Mutations in a designed minibinder against LSm1

The target is the U6 snRNA-associated Sm-like protein LSm1 from Fagales, possibly only one domain of it: MSWAGSADMYLCTSLANYLDKKVLLQLRDGRMLIGVLRSFDQFANAVLQGAYERIIVGNLYCDMRLGLYVVRGENILLTGELDLESEEVLPQHMTRVSEPEIKRAQKAEKEAAVLQRSIRKRFDFLDLE
The starting minibinder, 63 residues long, is the first parent sequence: DFLSLFKVLDAREVKDDSGNELFEVEMVDKGSSSGKSFRMKLFTPSEEDRKIVKKQIEEAMNN

Predicted structure:
Amino acid sequence: MSWAGSADMYLCTSLANYLDKKVLLQLRDGRMLIGVLRSFDQFANAVLQGAYERIIVGNLYCDMRLGLYVVRGENILLTGELDLESEEVLPQHMTRVSEPEIKRAQKAEKEAAVLQRSIRKRFDFLDLE
Amino acid sequence: DFLSLFKVLDAREVKDDSGNELFEVEMVDKGSSSGKSFRMKLFTPSEEDRKIVKKQIEEAMNN
């Protein structure tokens, strides 16, 4: 009995079950991609057809079309299969906005997070015990 | 983070027909535990990432 299945099994075999299916990919950098998996290689590099990036900020979202898109396997953190109800893997109360609008919201969220970390650093410093 | 959008009601580790380990989760909209739930199969390509995904699932079970 060989161990030949260790790397093969969870890189190649896992993606094989999703060929020609609509998938959601969460990347390590936080991006969320949706598309139909058309091919992959032994490193889990994947080709998505009809791909789009879903950007979510708070209660807002935007789907930005990418088309035929290659995803580096090293960037894939999580894969989920979307079935016939796949367009509904979004909370029902989300509001669709335009690309410029979601980009402004992303920038605002990033700036708020930086400020919040700066405030917490000051509180940690002042909380000397 | 995809899982942070939902509350996970149930999660189990299962194997598919090929023996690949995956997570099967049941989820609802965050903050609406009485809403309609749905199921989804999730997997990750590497064992190290399984630990990260388990943590994300556990966090989503709390809200």
Every structure and binding effect described here is a computed prediction, not a laboratory result.

If you have time, could you check whether Phe43 to Gln with Ser46 to Thr is predicted to give the target a stronger partner than the parent sequence? No, an equivalent one is predicted, so the parent stays as it is. Binder Phe43, in the third strand, lies against target Ser14, Tyr18 and Thr79, and its backbone pairs with that of Thr79. Gln43 keeps the backbone pairing and the contacts with Ser14 and Tyr18, and adds a hydrogen bond to Tyr18. Position 46, in the following loop, has no steady target contact with either residue. Perhaps the new polar bond roughly repays the lost aromatic surface.

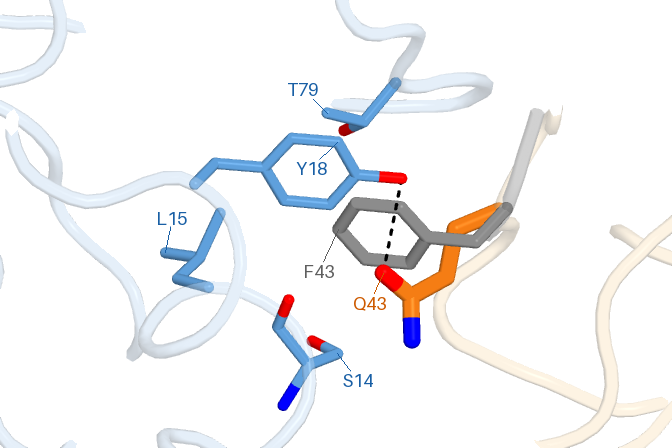
Binder Phe43 to Gln near target Ser14, Leu15, Tyr18 and Thr79, with the old side chain gray, the new one orange and the target blue. Dashes in these pictures mark polar contacts in a single prediction; some don't hold up in repeat predictions, and the text doesn't count them.

Phe2 to Leu with Asp49 to Glu: keep or toss, by predicted binding? Toss; binding is predicted to worsen greatly. In the parent, Phe2 sits in the binder's first loop against target Leu24, Met32 and Val89, while its backbone hydrogen-bonds to Gln26. Asp49, in the helix, forms a salt bridge with target Arg28 and touches Leu77. The model finds no reliable placement for the double mutant, so its contacts cannot be compared. Leu is smaller than Phe and not aromatic, which may cost contact at position 2; Glu keeps the negative charge but is longer. The pair does not show which change matters more.

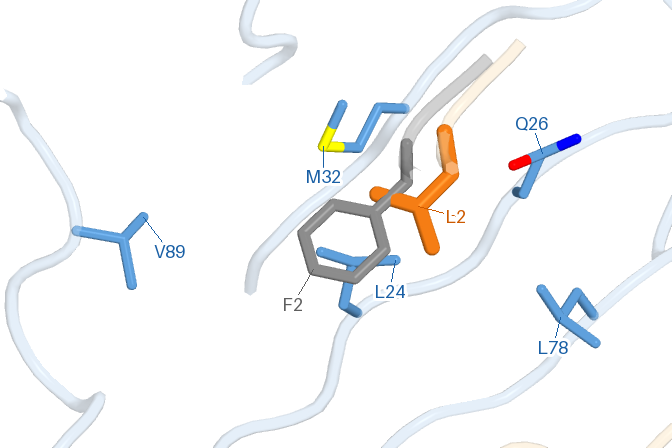
Binder Phe2 to Leu beside target Leu24, Gln26, Met32, Leu78 and Val89.

Tag the variant carrying Asp29 to Tyr and Val53 to Ile with one of: better, worse, tie. Worse, by prediction. Asp29, in the binder's second strand, touches target Pro91, and its side chain hydrogen-bonds to the backbone of Gln92. Tyr29 gives that up and lies against Ile56 and Met94 instead. In the helix, Val53 touches target Leu77 and Leu78, whereas Ile53 keeps only Leu78. Nearby, binder Leu5 and Phe6 lose Pro91, and Phe2 exchanges Val89 for Gln26, while Met40 gains Leu24. A likely reason is that the bulky Tyr cannot replace the small, polar Asp without disturbing its neighbors, though Ile53 may contribute.

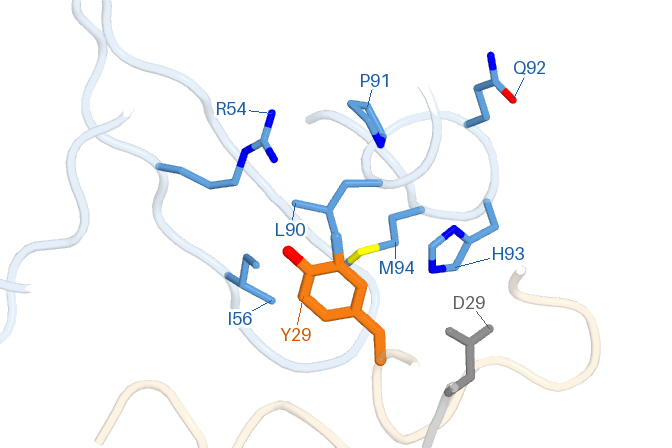
Binder Asp29 to Tyr near target Ile56, Pro91, Gln92 and Met94.

What is the net effect on predicted binding when the parent sequence is altered to give the Phe2 to Ile, Phe6 to Ile variant? A large net loss. Phe2 contacts target Leu24, Met32 and Val89; Phe6, in the first strand, contacts Val89 and Pro91. Both rings therefore share the target's Val89. With two Ile residues there, the model no longer offers a trustworthy arrangement. Ile is still greasy, so the loss probably reflects missing aromatic surface rather than missing hydrophobicity, but the two positions change together and cannot be ranked.

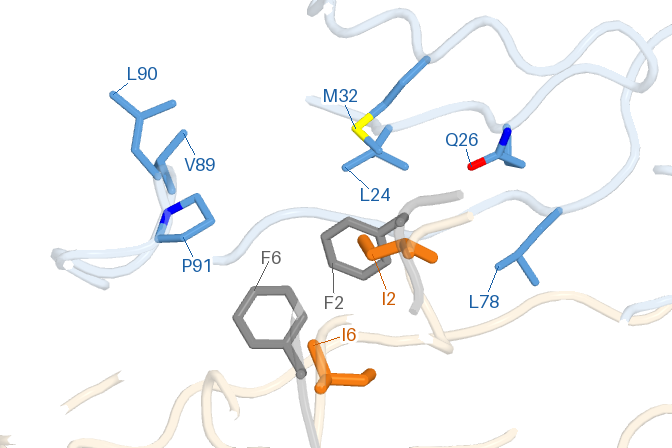
Binder Phe2 to Ile and Phe6 to Ile near target Leu24, Met32, Val89 and Pro91.

Could you also check whether Phe6 to Ile with Asn20 to Gln is predicted to make a stronger partner than the parent sequence? No, a much weaker one. Phe6 again gives up its ring beside target Val89 and Pro91. Asn20, in the second strand, rests on target Thr13 in the parent. Gln has the same amide group on a longer side chain, so it preserves polarity but not size. No dependable pose emerges, and the new contacts stay unknown. The loss of the ring at position 6 may be part of the cause, and the longer side chain at position 20 may be another.

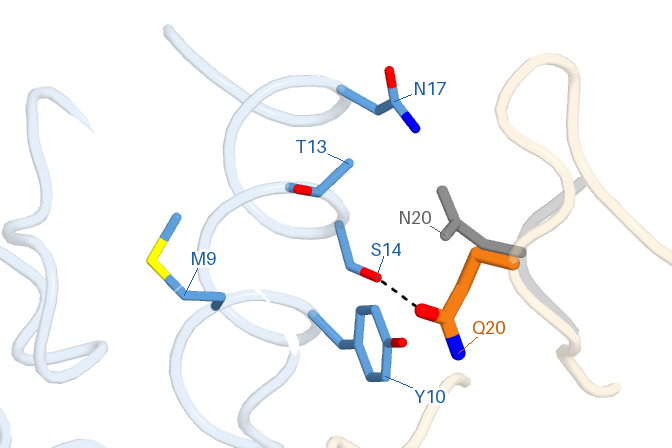
Binder Asn20 to Gln near target Met9, Tyr10, Thr13, Ser14 and Asn17.

Glu47 to Ile with Val53 to Phe: keep or toss? Toss; the prediction is much worse binding. Both residues are in the binder's helix. Glu47 has no steady contact with the target, while Val53 fits against target Leu77 and Leu78. The candidate's placement is too uncertain to show what Phe53 or Ile47 would touch. Phe is much larger than Val, so crowding against the two leucines is a plausible reason. The exchange of a charged residue for a greasy one at position 47 could also matter.

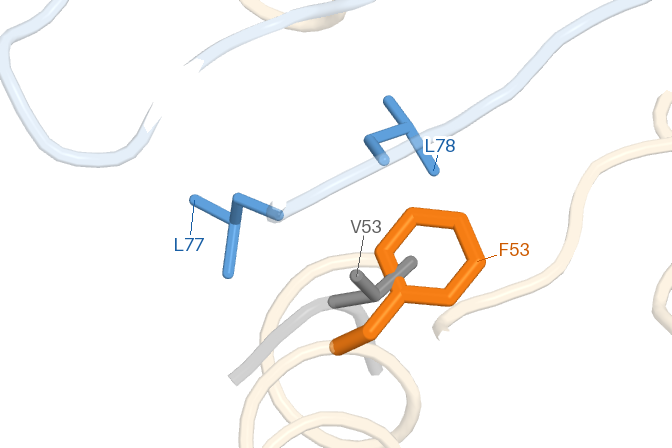
Binder Val53 to Phe beside target Leu77 and Leu78.

Tag the Thr44 to Ile, Glu47 to Ala variant: better, worse or tie? Much worse, according to the model. Thr44, in the loop after the third strand, uses its side chain to hydrogen-bond to the backbone of target Leu77. Glu47 makes no steady contact. Ile has no hydroxyl group and cannot make that side-chain bond, which may explain some of the loss. The model does not commit to a binding pose here, and the accompanying Ala47 keeps the blame from falling on Ile44 alone.

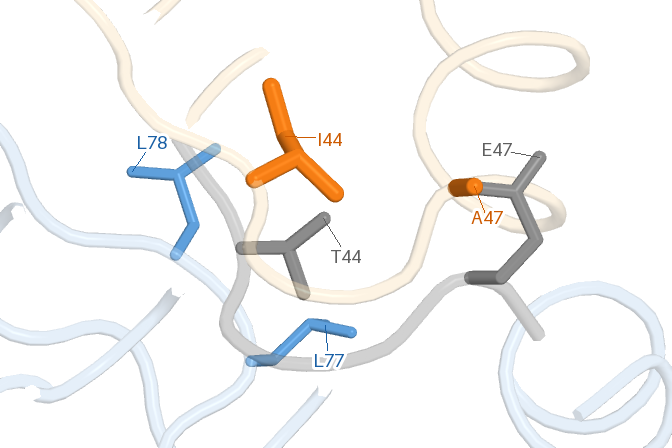
Binder Thr44 to Ile and Glu47 to Ala near target Leu77 and Leu78.

What is the net effect on predicted binding of changing the parent sequence at Glu24 to Asp and Asp49 to Asn? A net loss. Position 24, in the second strand, has no steady target contact before or after. Asp49 has its salt bridge with target Arg28 and its contact with Leu77. Asn49 still touches Leu77, and hydrogen-bonds to both Arg28 and the backbone of Ile76. It even has one more partner, yet it has lost the negative charge. The likeliest reading is that an uncharged hydrogen bond is a poorer match for Arg28 than a salt bridge.

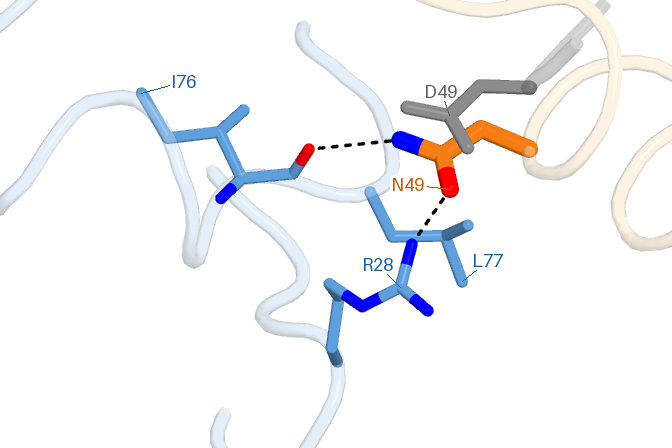
Binder Asp49 to Asn beside target Arg28, Ile76 and Leu77.

Does Phe38 to Tyr with Asp49 to Arg give the target a stronger partner than the parent sequence, as far as the model can tell? No, a much weaker one is predicted. Phe38, in the third strand, leans on target Val89; Tyr keeps the ring but adds a polar hydroxyl. At position 49 the charge is reversed, placing a positive Arg where target Arg28 expects a negative partner. Repulsion between like charges is a reasonable explanation, although the pose is unreliable and Tyr38 could also play a part.

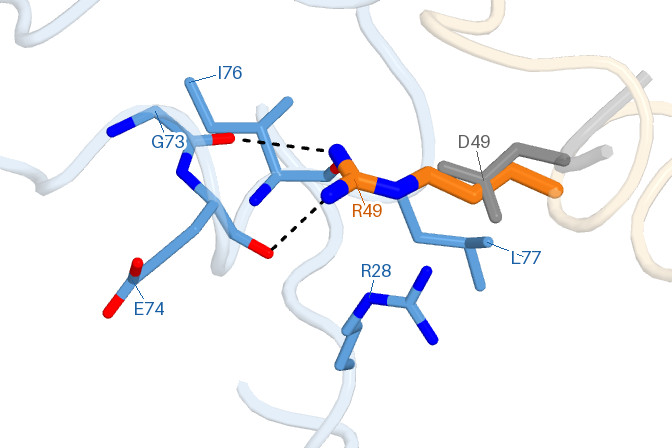
Binder Asp49 to Arg near target Arg28, Gly73, Glu74, Ile76 and Leu77.

Asn20 to Thr with Lys41 to Thr: keep or toss? Toss; predicted binding worsens. Asn20 touches target Thr13, while Thr20 touches Ser14 instead. Lys41, in the third strand, only brushes target Tyr18, Thr79, Gly80 and Glu81; Thr41 gains a backbone-to-backbone hydrogen bond with Glu81. These contacts alone do not account for the loss. One possibility is that removing the positive Lys next to the negative Glu81 costs some attraction.

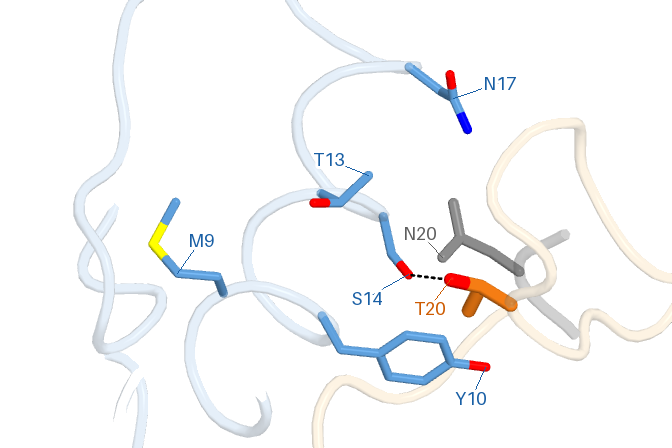
Binder Asn20 to Thr near target Met9, Tyr10, Thr13, Ser14 and Asn17.

Tag the Phe6 to Ala, Lys41 to Tyr variant with better, worse or tie. Much worse, by prediction. Ala6 has almost none of the surface that Phe6 lays against target Val89 and Pro91. Tyr41, like Thr before it, lacks the positive charge of Lys near Glu81. No confident arrangement is available to show what either new residue does. The severe shrinkage at position 6 is a likely contributor, but the pair leaves its share open.

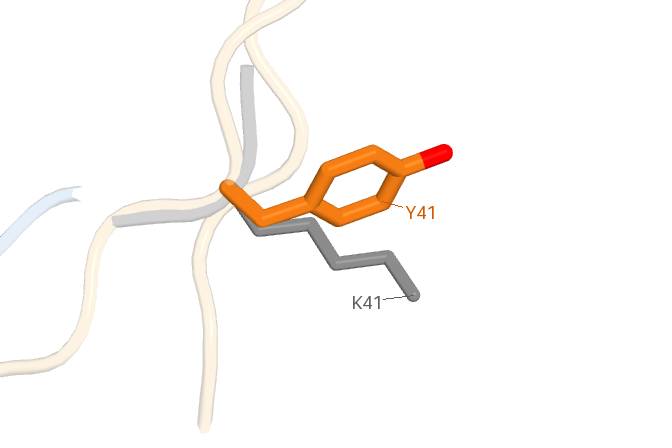
Binder Lys41 to Tyr laid onto the earlier design's pose, with no target residue close enough to be drawn.

What is the net effect on predicted binding when the parent sequence takes Phe43 to Gln and Pro45 to Asn together? A large net gain, so this variant becomes the new parent sequence. Gln43 retains the backbone pairing with target Thr79 and the contact with Tyr18, and its side chain now hydrogen-bonds to the backbone of Ser14. In the neighboring loop, Pro45 touches target Leu11; Asn45 instead touches Thr13 and hydrogen-bonds to it through its backbone. Proline has no backbone N–H to offer, so replacing it may help polar contacts form here. Gln43 was neutral alongside Thr46, which points toward Asn45, but Asn45 is never tested alone.

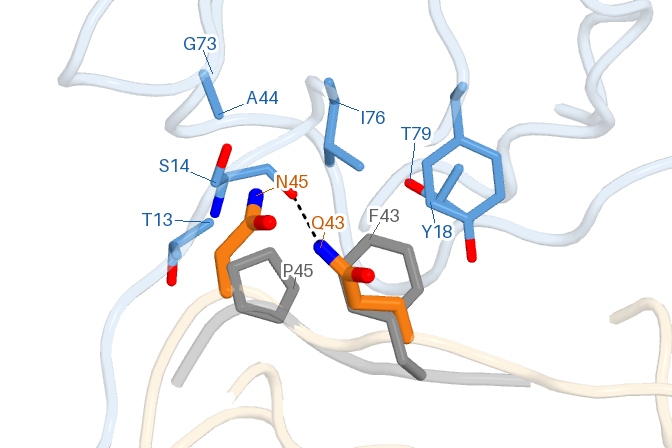
Binder Phe43 to Gln and Pro45 to Asn near target Thr13, Ser14, Tyr18 and Thr79.

Starting from this new parent, is Thr44 to Leu with Asn45 to Lys predicted to give a stronger partner? No, a much weaker one. Thr44 now makes only light contact with target Thr13, Leu77 and Leu78, and Asn45 has the Thr13 contacts just described. Leu44 is greasy where Thr is polar, and Lys45 is longer and charged where Asn is compact and neutral. Either could upset this polar loop, but the model gives no firm pose to decide between them.

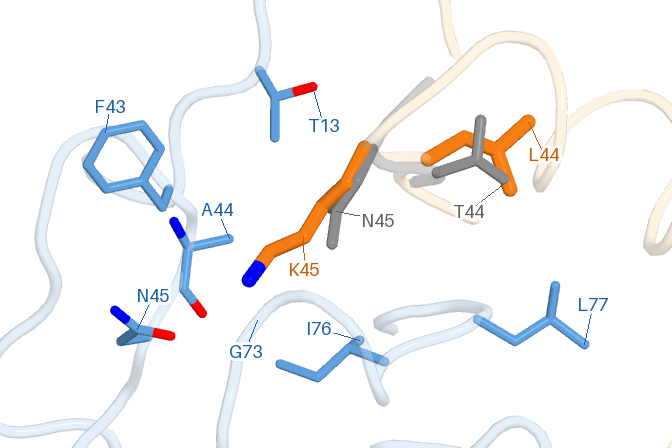
Binder Thr44 to Leu and Asn45 to Lys laid onto the earlier design's pose, near target Thr13, Ile76 and Leu77.

Leu22 to Ile with Ile57 to Leu: keep or toss? Toss; binding is predicted to worsen. Leu22, in the second strand, lightly grazes target Tyr18, and Ile57, in the helix, rests against target Trp3. After the swap neither position has a steady target contact. All four side chains are similarly hydrophobic, so the difference probably lies in shape: moving a branch along the side chain seems enough to lose these modest contacts.

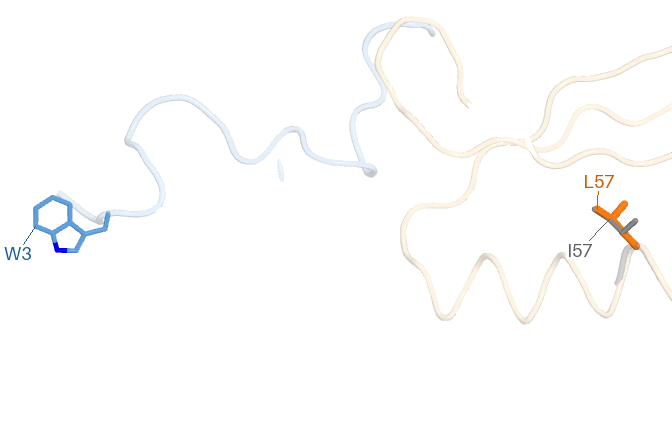
Binder Ile57 to Leu near target Trp3.

Tag the variant with Leu3 to Trp and Lys54 to Leu: better, worse or tie? Much worse, by prediction. Binder Leu3, in the first loop, barely reaches target Gln26, whereas binder Trp3 lies against target Leu78. That gain comes with losses: Leu54 no longer touches target Trp3, as Lys54 does from the helix, and binder Phe2 loses Val89. The large Trp may be displacing its neighbor Phe2, though the contacts hardly explain so large a drop.

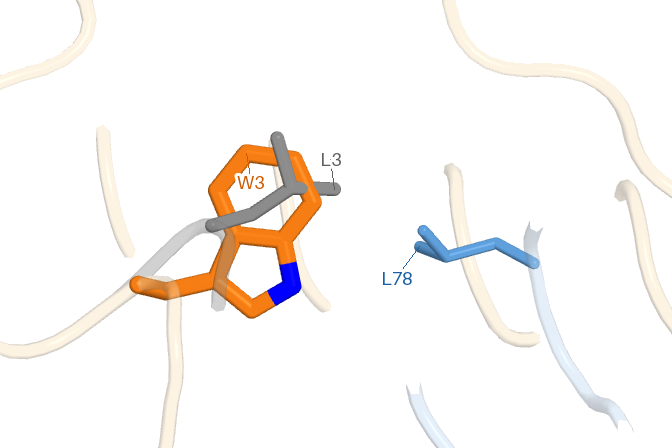
Binder Leu3 to Trp beside target Leu78.

What is the net effect on predicted binding when the parent sequence is altered to give the Ser18 to Asn, Glu21 to Pro variant? A net gain, and the parent sequence changes again. Ser18, in a loop, barely meets target Asn17; Asn18 settles against Cys12. Glu21, in the second strand, touches target Leu11, while Pro21 touches Tyr10. The whole pose shifts: binder Asp16 gains contact with Asn17, and Asn20 reaches Tyr10 and hydrogen-bonds to the backbone of Cys12, while Gln43 loses its bond to the backbone of Ser14. Proline against an aromatic ring is a favorable pairing, which may help, but the two mutations are not separated.

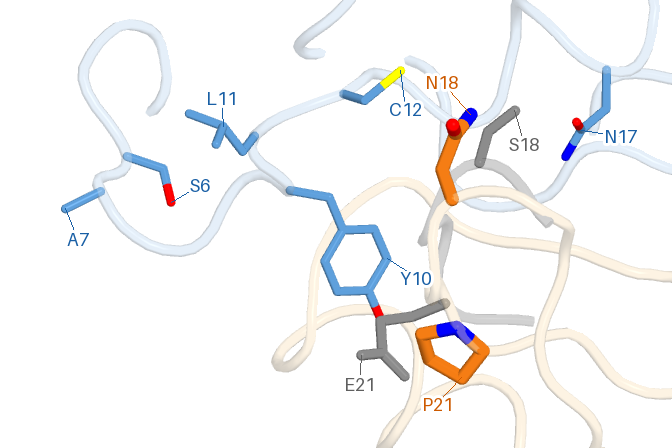
Binder Ser18 to Asn and Glu21 to Pro near target Tyr10, Leu11, Cys12 and Asn17.

Would Asp49 to Phe with Ile52 to Thr then make a stronger partner than this latest parent, in the model's view? No, a much weaker one. Asp49 still holds target Arg28 by a salt bridge and touches Leu77, which Ile52, also in the helix, touches too. Phe49 has no charge for Arg28, and Thr52 is smaller and more polar than Ile beside Leu77. Both changes plausibly hurt, but with no reliable pose their shares cannot be divided.

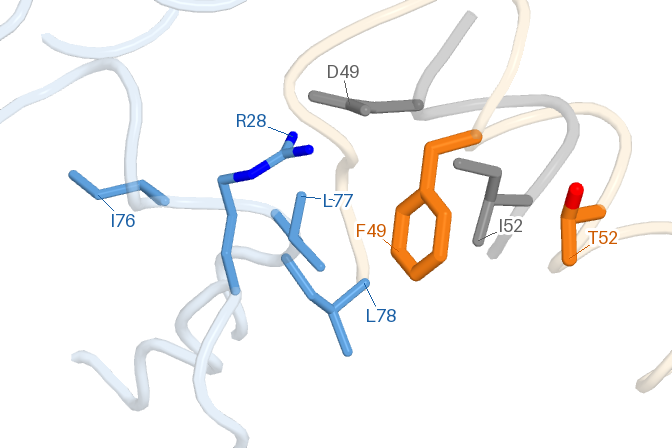
Binder Asp49 to Phe and Ile52 to Thr near target Arg28, Ile76, Leu77 and Leu78.

The best design overall is therefore the parent used in that last question. It carries Ser18 to Asn, Glu21 to Pro, Phe43 to Gln and Pro45 to Asn, and is predicted to bind far better than the starting minibinder: DFLSLFKVLDAREVKDDNGNPLFEVEMVDKGSSSGKSFRMKLQTNSEEDRKIVKKQIEEAMNN

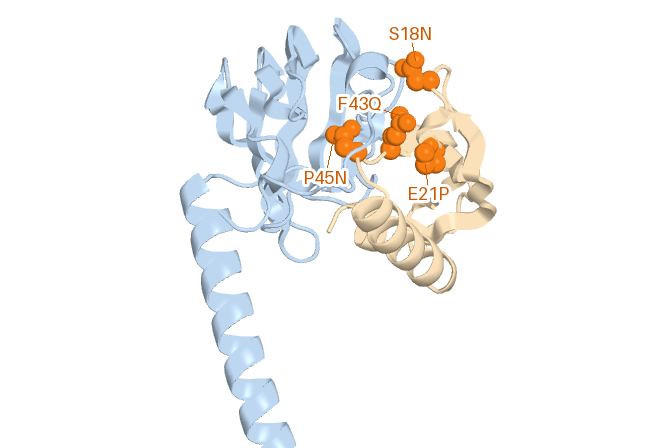
The whole final complex, with the target pale blue, the binder pale orange and the side chains that differ from the start shown as orange spheres.

What, then, do the predictions favor in a binder for this target? First, aromatic side chains at binder positions 2 and 6, against target Leu24, Met32, Val89 and Pro91. Every smaller replacement tried there comes out much worse, though always with a second mutation. Phe38 also meets Val89, and its one replacement, Tyr, fails in company with a charge reversal.

Second, Asp at position 49, facing target Arg28. Glu, Asn, Arg and Phe all accompany losses. The Asn case is the most telling, because its partner mutation touches nothing on the target. Close by, Ile52 and Val53 suit Leu77 and Leu78; the predictions give no support to a larger residue at 53 or a polar one at 52.

Third, polar side chains where the binder meets target residues 10 to 18. In the final model, Gln43 hydrogen-bonds to Ser14, Asn17 and Tyr18, Asn45 to Thr13 and the backbone of Ser14, and Asn20 to Ser14 and the backbone of Cys12. Thr44 is best left polar, since Ile and Leu both accompany large losses. Pro21 adds a contact with Tyr10.

At the edges, Asp29 is favored over a bulky Tyr near Pro91 and Gln92, and Lys41 over Thr or Tyr near Glu81, again with paired mutations clouding the cause. What to avoid is shrinking the aromatic anchors, removing or reversing the charge at 49, and putting greasy residues into the polar loop. Binder Glu48 sits near target Asp8, a pairing of like charges that remains untested and would be a sensible place to look next.